Minibinder designs against STN1

The target was CST complex subunit STN1 from Pentapetalae.

Target sequence: MDALYNTHVKLLAFDFLSLTPSSSDPTSFSRKPSPLFFSRAETLGVVTTRELKPNRFLKFTIDDGTGCIPCILWLNHLTSPYFSRRSPPDVRLIASVAARFASQIQLGVVARVRGKITAYRGSVQITQLSNIFEVFGIVIDGELEYCNFGHP

Starting binder sequence: DEEFIDALAEIFKQAANVLDFALVDEFRDFFFEVLRRYGDDPEKILRALREKLEELERRKAANQ

Predicted starting complex, target first:
């Protein structure tokens, strides 16, 4: 088993945006010329765009100074087939926790985001945080100088 | 109730930060079991989750 299979690999956006999918496993990615493949990434930066669709998703971008990584946080727990066999109060609790995370991801906040890497139109994105624990892997490490940009 | 949600969010953040994917799956399954067993007792839920997280962290460290 590849040691990186279950690991979120830390990448700068410059390196993340150069990832290519494996020809034998399109869910795995590598940065050439490295022979190592991985399927999950971690990024740290400032939230620079934000689009919230309640009970569907939060889309946002992380800017780490080397580029911008698009991210998605799924908020569709109440309608997801994954939870169809769970009791409604339990699903509402999980949805409430996810909504709490979404409320912390605001423009100008420093956020650490973990998730699966997906490809879109030949480019890579962190576009799906579809596992309940991937949702919970978003860590707000504190606010960098957001007030400095927003202070008059 | 808001205090309970905040405590869960912190526990889930810790789990996502310290556990590998396989252990996160085990923690998720345990979470649903705890809700089923202790569904109306937030303090028992939080205690059980914290104890499980500590166990999984120890198991991960022992495997390194």
């Amino acid at each position: 088993m590849d040691a990186l299979y279950n690991t979120h690999v830390k990448l700068l956006a410059f390196d993340f945006l150069s990832l290519t999918p494996s020809s034998s496993d399109p869910t795995s990615f590598s940065r050439k010329p490295s022979p190592l493949f991985f399927s999950r990434a971690e990024t740290l930066g400032v939230v620079t765009t934000r689009e919230l669709k309640p009970n569907r998703f939060l889309k946002f971008t992380i800017d780490d100074g080397t580029g911008c990584i698009p991210c998605i946080l799924w908020l569709n727990h109440l309608t997801s087939p994954y939870f169809s066999r769970r009791s409604p109060p339990d699903v509402r609790l999980i949805a409430s926790v996810a909504a709490r995370f979404a409320s912390q991801i605001q423009l100008g906040v420093v956020a650490r985001v973990r998730g699966k890497i997906t490809a879109y139109r030949g480019s890579v994105q962190i576009t799906q945080l579809s596992n309940i624990f991937e949702v919970f892997g978003i860590v707000i490490d504190g606010e960098l100088e957001y007030c400095n940009f927003g202070h008059p | 109730d808001e205090e309970f949600i905040d405590a869960l969010a912190e526990i889930f953040k810790q789990a996502a930060n310290v556990l590998d994917f396989a252990l996160v799956d085990e923690f998720r399954d345990f979470f649903f079991e705890v809700l089923r067993r202790y569904g109306d007792d937030p303090e028992k839920i939080l205690r059980a989750l914290r104890e499980k997280l500590e166990e999984l962290e120890r198991r991960k460290a022992a495997n390194q």

All structures and outcomes here came from computational prediction, not from laboratory measurement.

Design 1. Replacing A with R at position 16 and V with L at position 24 gave a much weaker predicted binder than the starting design, which served as the first reference. Binder A16, in helix 1, had made a backbone hydrogen bond to target R114, and V24, in helix 2, had rested against target F133. The variant could not be placed reliably on the target. An arginine near R114 may have been repelled, or either larger side chain may have lacked room.

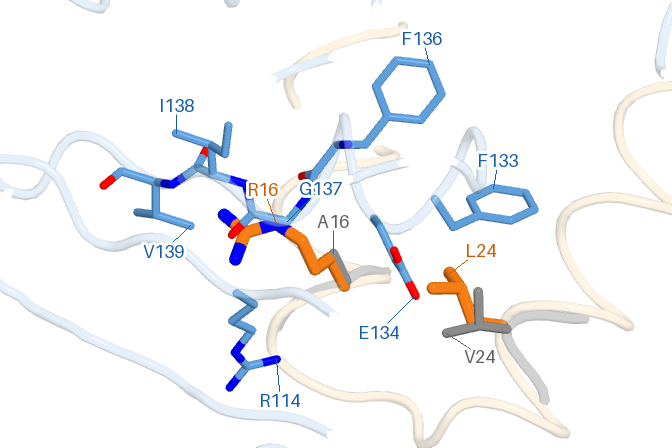
A to R at position 16 and V to L at position 24, overlaid on the reference pose near target R114, F133 and F136, with old side chains gray, new ones orange and target residues blue. Throughout, dashed lines are the polar contacts of just the one model drawn; the text follows the consensus of the predictions, so the two can differ.

Design 2. The complex bearing F to W at position 32 and P to S at position 42 was predicted to be tighter than the reference. In helix 2, F32 had touched target R86, I94 and I132. W32 kept R86 and I94 and reached F83 in place of I132, while binder E2 lost its salt bridge to target R100. Position 42, in helix 3, made no lasting contact as either residue. The broader tryptophan ring plausibly suited this aromatic and aliphatic patch, although it was not tested alone. This design became the reference.

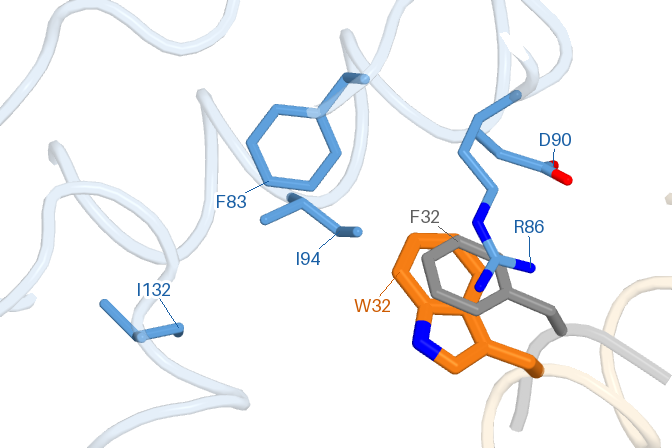
F to W at position 32, with target F83, R86, I94 and I132.

Design 3. With L to Y at position 8 and A to P at position 9, predicted binding fell sharply. These helix 1 residues had lain along a target helix, L8 against L93 and V97, and A9 against R100. No dependable binding arrangement emerged. Tyrosine may have been too bulky and polar for that surface, and proline, which lacks a backbone NH, may have distorted the binder helix at a point of contact.

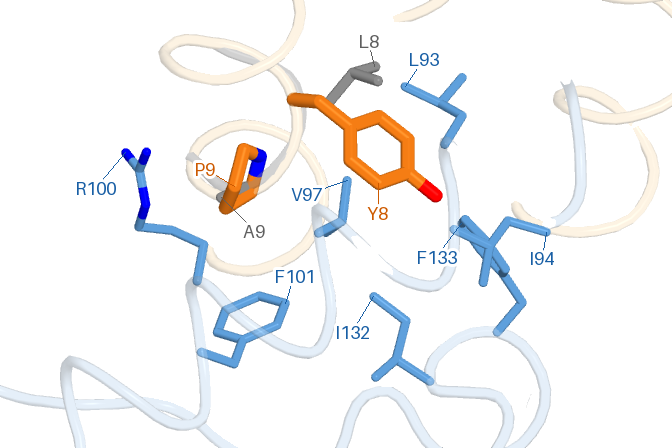
L to Y at position 8 and A to P at position 9, overlaid on the reference pose near target L93, V97 and R100.

Design 4. For K to Q at position 13 with L to F at position 35, the prediction was greatly weakened binding. Binder K13 had leaned on target F101, and L35, in helix 2, on target D90 and L93. The variant's position on the target was uncertain. Glutamine offers an aromatic ring less aliphatic surface than lysine does, and phenylalanine may not have fitted the leucine's space, but the two effects could not be separated.

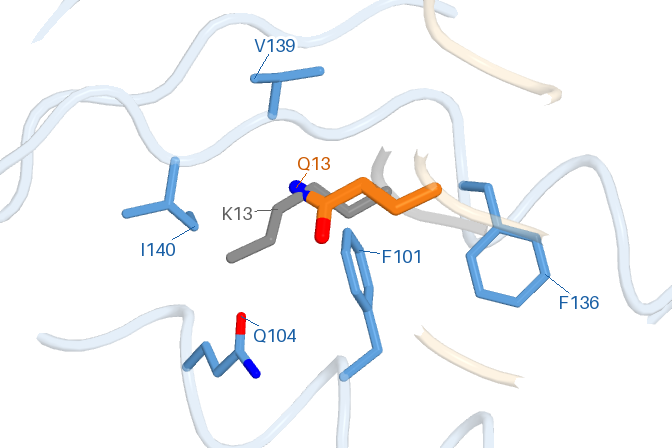
K to Q at position 13, with target F101, Q104 and F136.

Design 5. The variant with A to K at position 9 and F to I at position 31 was predicted to be a far weaker binder than the reference. Binder A9 had sat against target R100, and F31, in helix 2, against target I94 and F133. No reliable complex was modelled. Lysine would have brought a like charge toward R100, and isoleucine may have left a gap where the ring had been.

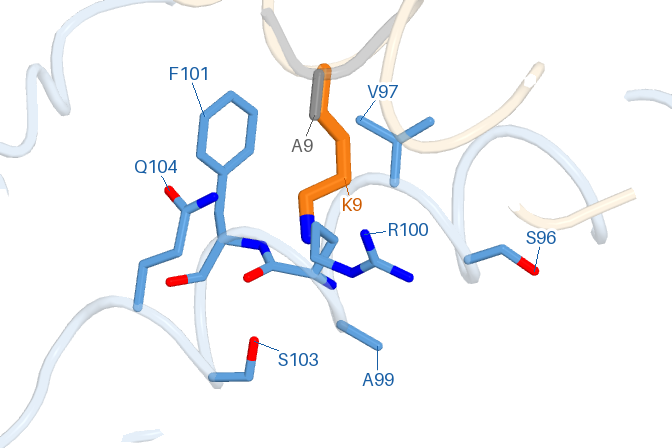
A to K at position 9, overlaid on the reference pose near target V97, R100 and F101.

Design 6. The variant carrying N to D at position 17 and R to H at position 28 showed much poorer predicted binding. Binder N17, in helix 1, had hydrogen bonded to target R112, and R28, in helix 2, had lain against target F133 and F136. The variant found no well-defined placement. Aspartate might seem a good partner for R112, but it cannot donate hydrogen bonds as asparagine does, and histidine may have fitted poorly beside the rings. Either could have been responsible.

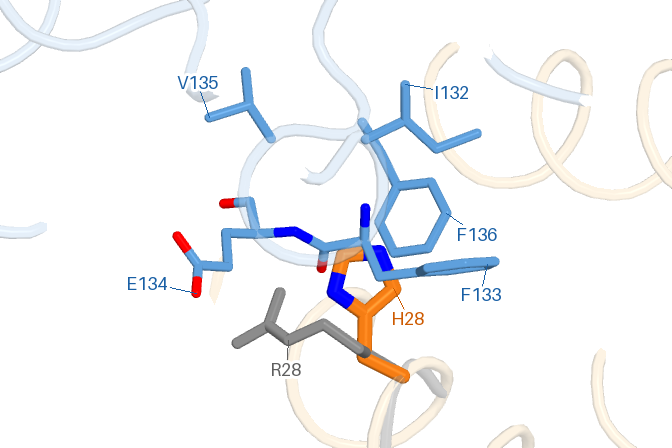
R to H at position 28, overlaid on the reference pose near target I132, F133 and F136.

Design 7. Replacing R with E at position 28 and E with A at position 54 gave a stronger predicted binder. Where R28 had touched target F133 and F136, E28 lay against I132 and F133 and hydrogen bonded to Y82. Position 54, in helix 3, had no persistent contact before or after. Elsewhere, binder E2 regained its salt bridge to target R100, I5 reached R100, and F12 traded target F101 for I94. Binder F21 lost target H8, and W32 lost I94. A carboxylate accepts a hydrogen bond well from tyrosine, which may explain the gain, though the replacements were only tested together. This design became the reference.

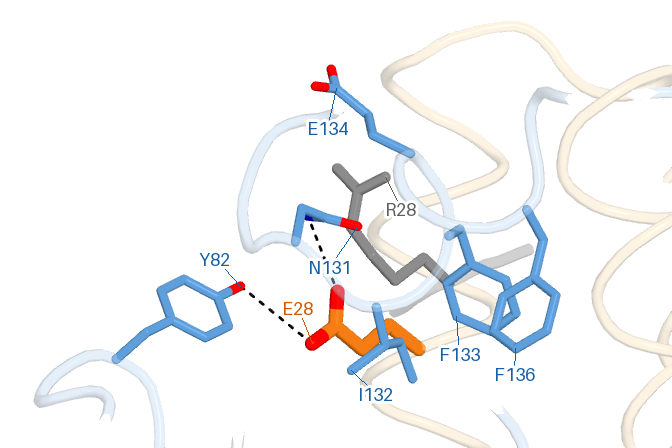
R to E at position 28, with target Y82, I132, F133 and F136.

Design 8. The complex bearing V to K at position 24 was predicted to be far looser than the reference. Binder V24 had made a nonpolar contact with target F133, and the lysine variant had no trustworthy bound position. This replacement was made alone, so the loss traced to position 24. A long, charged side chain probably suited the space beside F133 less well than a compact hydrophobic one.

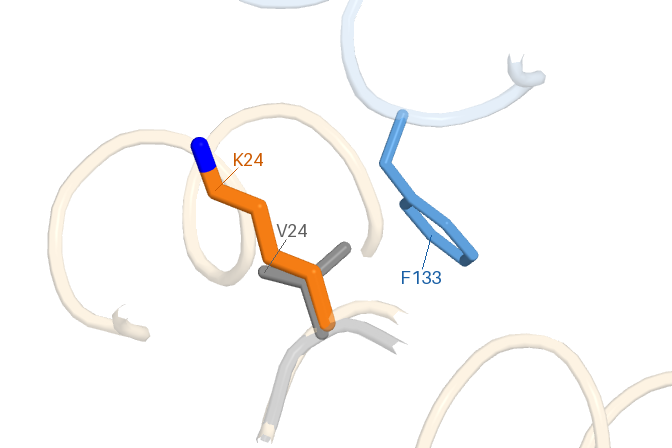
V to K at position 24, overlaid on the reference pose beside target F133.

Design 9. With A to E at position 9, predicted binding dropped steeply. In the reference, binder A9 only grazed target V97 and F136. The glutamate variant could not be docked with any certainty, despite the opposite charge of nearby target R100. The likely reason was the cost of confining a charge among hydrophobic side chains, which would also fit the lysine in design 5.

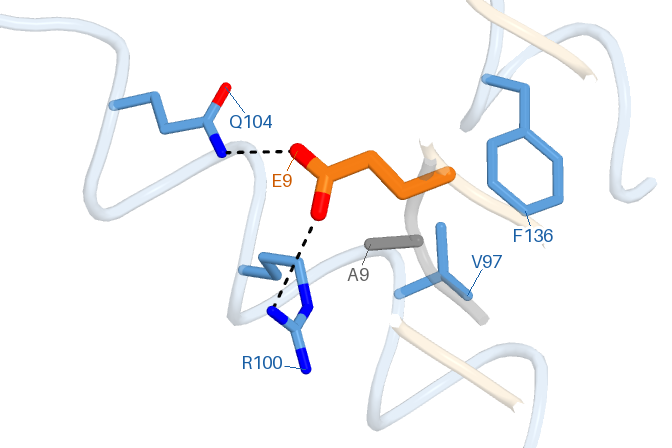
A to E at position 9, with target V97, R100 and F136.

Design 10. For E to K at position 2, predicted binding was essentially unchanged. Binder E2, near the start of helix 1, had touched target R100 and formed a salt bridge with it, whereas K2 put a like charge close by. Tolerance of this reversal suggested that the salt bridge contributed little, perhaps because water screened charges at the end of the helix. Design 7 remained the reference.

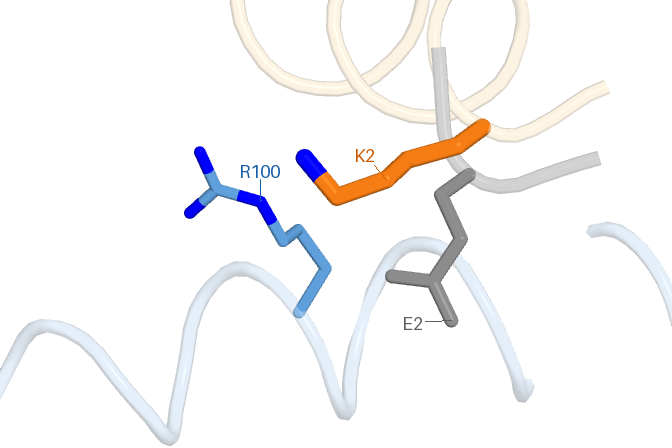
E to K at position 2, beside target R100.

Design 11. The variant with F to Y at position 12 and E to H at position 28 was a much weaker predicted binder than the reference. Binder F12, in helix 1, had nestled among target I94, V97, F133 and F136, and E28 had hydrogen bonded to target Y82. No convincing complex formed in the prediction. The added hydroxyl may have lacked a partner in the hydrophobic pocket, and histidine may have been unable to keep the bond to Y82.

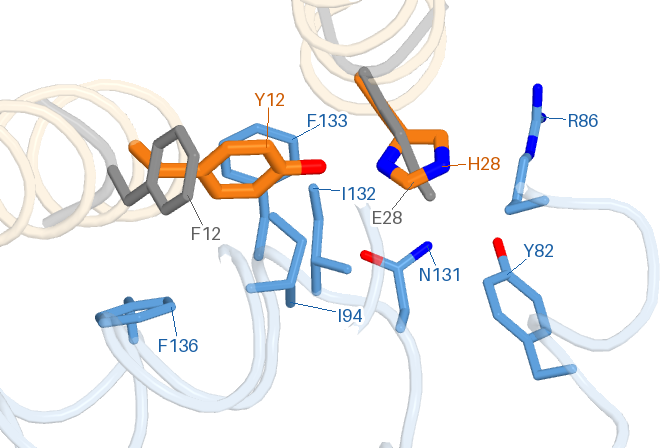
F to Y at position 12 and E to H at position 28, overlaid on the reference pose near target Y82, I94, F133 and F136.

Design 12. The variant carrying F to H at position 12 and E to K at position 28 showed far poorer predicted binding. The same pocket and the same bond to target Y82 were at stake, and again the binder's placement was unresolved. Histidine is smaller and more polar than phenylalanine, and lysine cannot accept a hydrogen bond. Positive charge at position 28 was unlikely to be the whole explanation, since earlier references had carried arginine there.

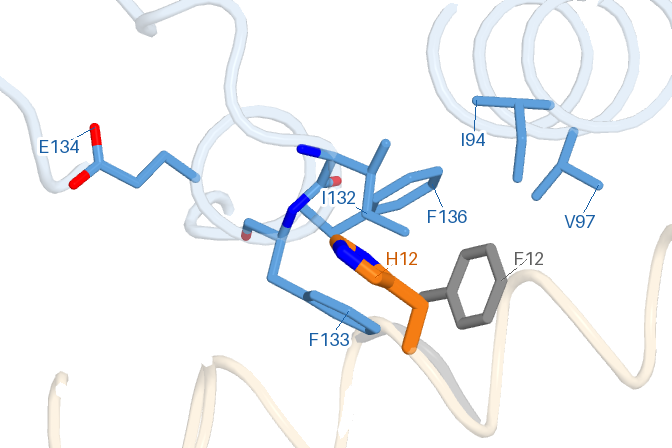
F to H at position 12, overlaid on the reference pose near target I94, V97, F133 and F136.

Design 13. Replacing F with H at position 21 and D with L at position 25 left predicted binding about the same as the reference. In helix 2, F21 had rested on target N6 and R40. H21 kept both, touched E134 and hydrogen bonded to R40. Binder D25 had only brushed target N131, and L25 made no consistent contact. This polar patch seemed to accept either ring, and the extra hydrogen bond brought no evident net gain. Neither replacement was carried forward.

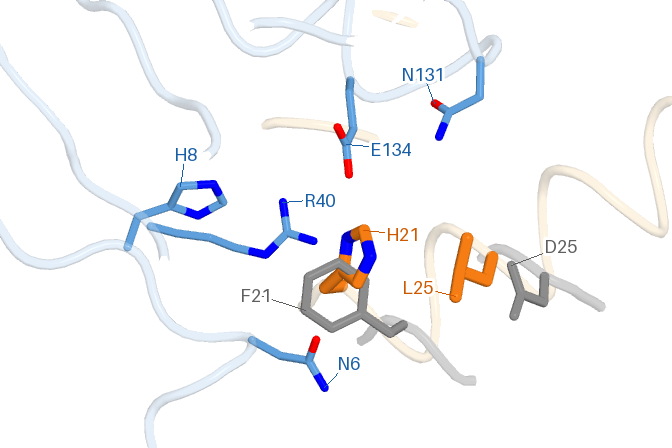
F to H at position 21 and D to L at position 25, with target N6, R40, N131 and E134.

Design 14. The complex bearing A to L at position 9 was predicted to be tighter than the reference. Binder A9 had scarcely reached target V97 and F136, but L9 fitted against both and against R100 and F101. Binder K13 also gained a hydrogen bond to target Q104, while N17 lost contact with target V139. Leucine appeared to fill a largely hydrophobic space that alanine had left open, without the charge of lysine or glutamate or the backbone strain of proline. This design became the reference.

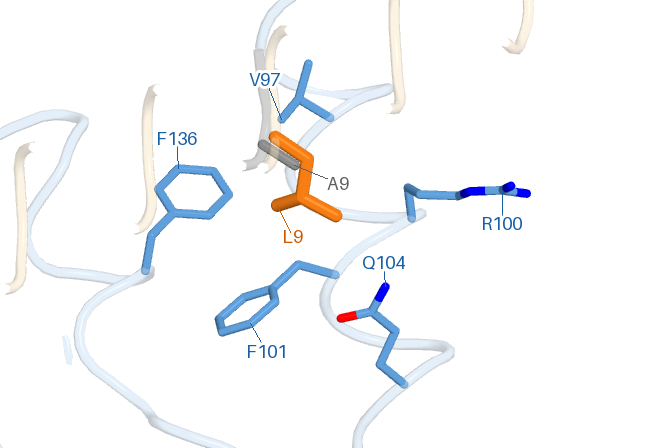
A to L at position 9, with target V97, R100, F101 and F136.

Design 15. With F to Y at position 12 and V to I at position 24, predicted binding fell a long way. Binder F12 had touched target V97, F133 and F136, whereas Y12 touched I94, V97 and F133. I24 kept the valine's contact with F133, but the binder shifted on the target, and its A16 came away from F133 and F136. Both replacements added only a little bulk, which suggested a close fit around these target rings, though neither could be singled out.

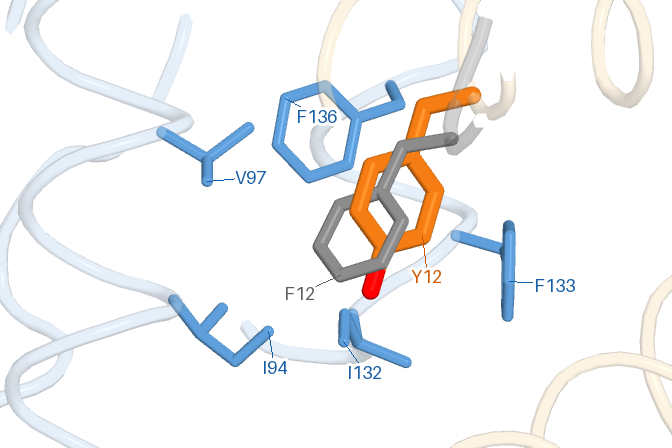
F to Y at position 12, with target I94, V97, F133 and F136.

Design 16. For E to D at position 2 with E to P at position 10, the prediction was roughly unchanged binding. In the reference, binder E2 made only glancing contact with target R100, and D2 made none that lasted. Position 10, in helix 1, did not engage the target as either residue, and binder W32 lost contact with target D90. Proline usually disrupts a helix, and the contacts did not explain why it was tolerated here. Neither replacement was kept.

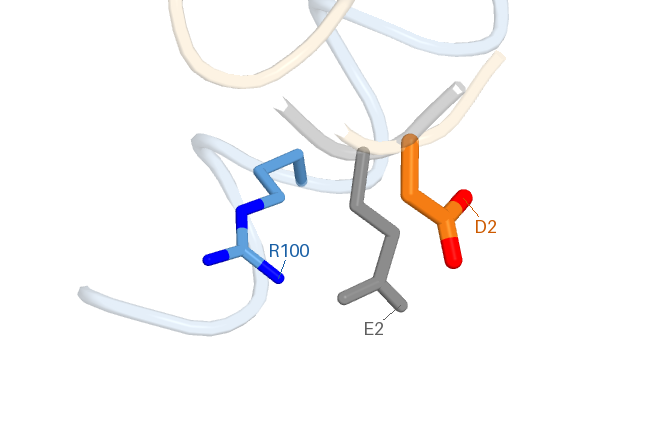
E to D at position 2, near target R100.

The best design overall was design 14, with a confidently modelled interface and far better predicted binding than the starting design. It carried A to L at position 9, R to E at position 28, F to W at position 32, P to S at position 42 and E to A at position 54.

Final binder sequence: DEEFIDALLEIFKQAANVLDFALVDEFEDFFWEVLRRYGDDSEKILRALREKLAELERRKAANQ

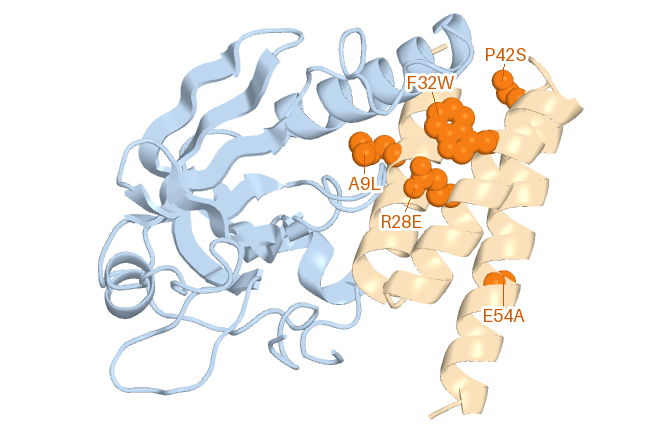
The whole final complex, with the target pale blue, the binder pale orange and the side chains that differ from the start as orange spheres.

The predictions favored a binder whose first two helices covered the target's hydrophobic surface, formed by L93, I94, V97 and F101 together with I132, F133 and F136. Binder F4, I5, L8, L9, F12 and A16 supplied the nonpolar face of helix 1, and V24, F27, F31, W32 and L35 supplied that of helix 2. The clearest preferences, from single replacements, were for leucine over alanine or glutamate at position 9 and for valine over lysine at position 24. Paired replacements pointed less firmly to phenylalanine at 12, a broad aromatic ring at 32 near target F83 and R86, and glutamate at 28 to bond with target Y82.

Other polar contacts in the favored design joined binder D6 to target R100, K13 to Q104, and N17 to R112 and the backbone of F136. Binder positions 2, 10, 21 and 25 tolerated the replacements tried, without predicted benefit. The predictions argued against charge at positions 9 and 24 and, with the caution due to paired replacements, against polar rings at 12, histidine or lysine at 28, and extra bulk at 16 or 24 beside target F133.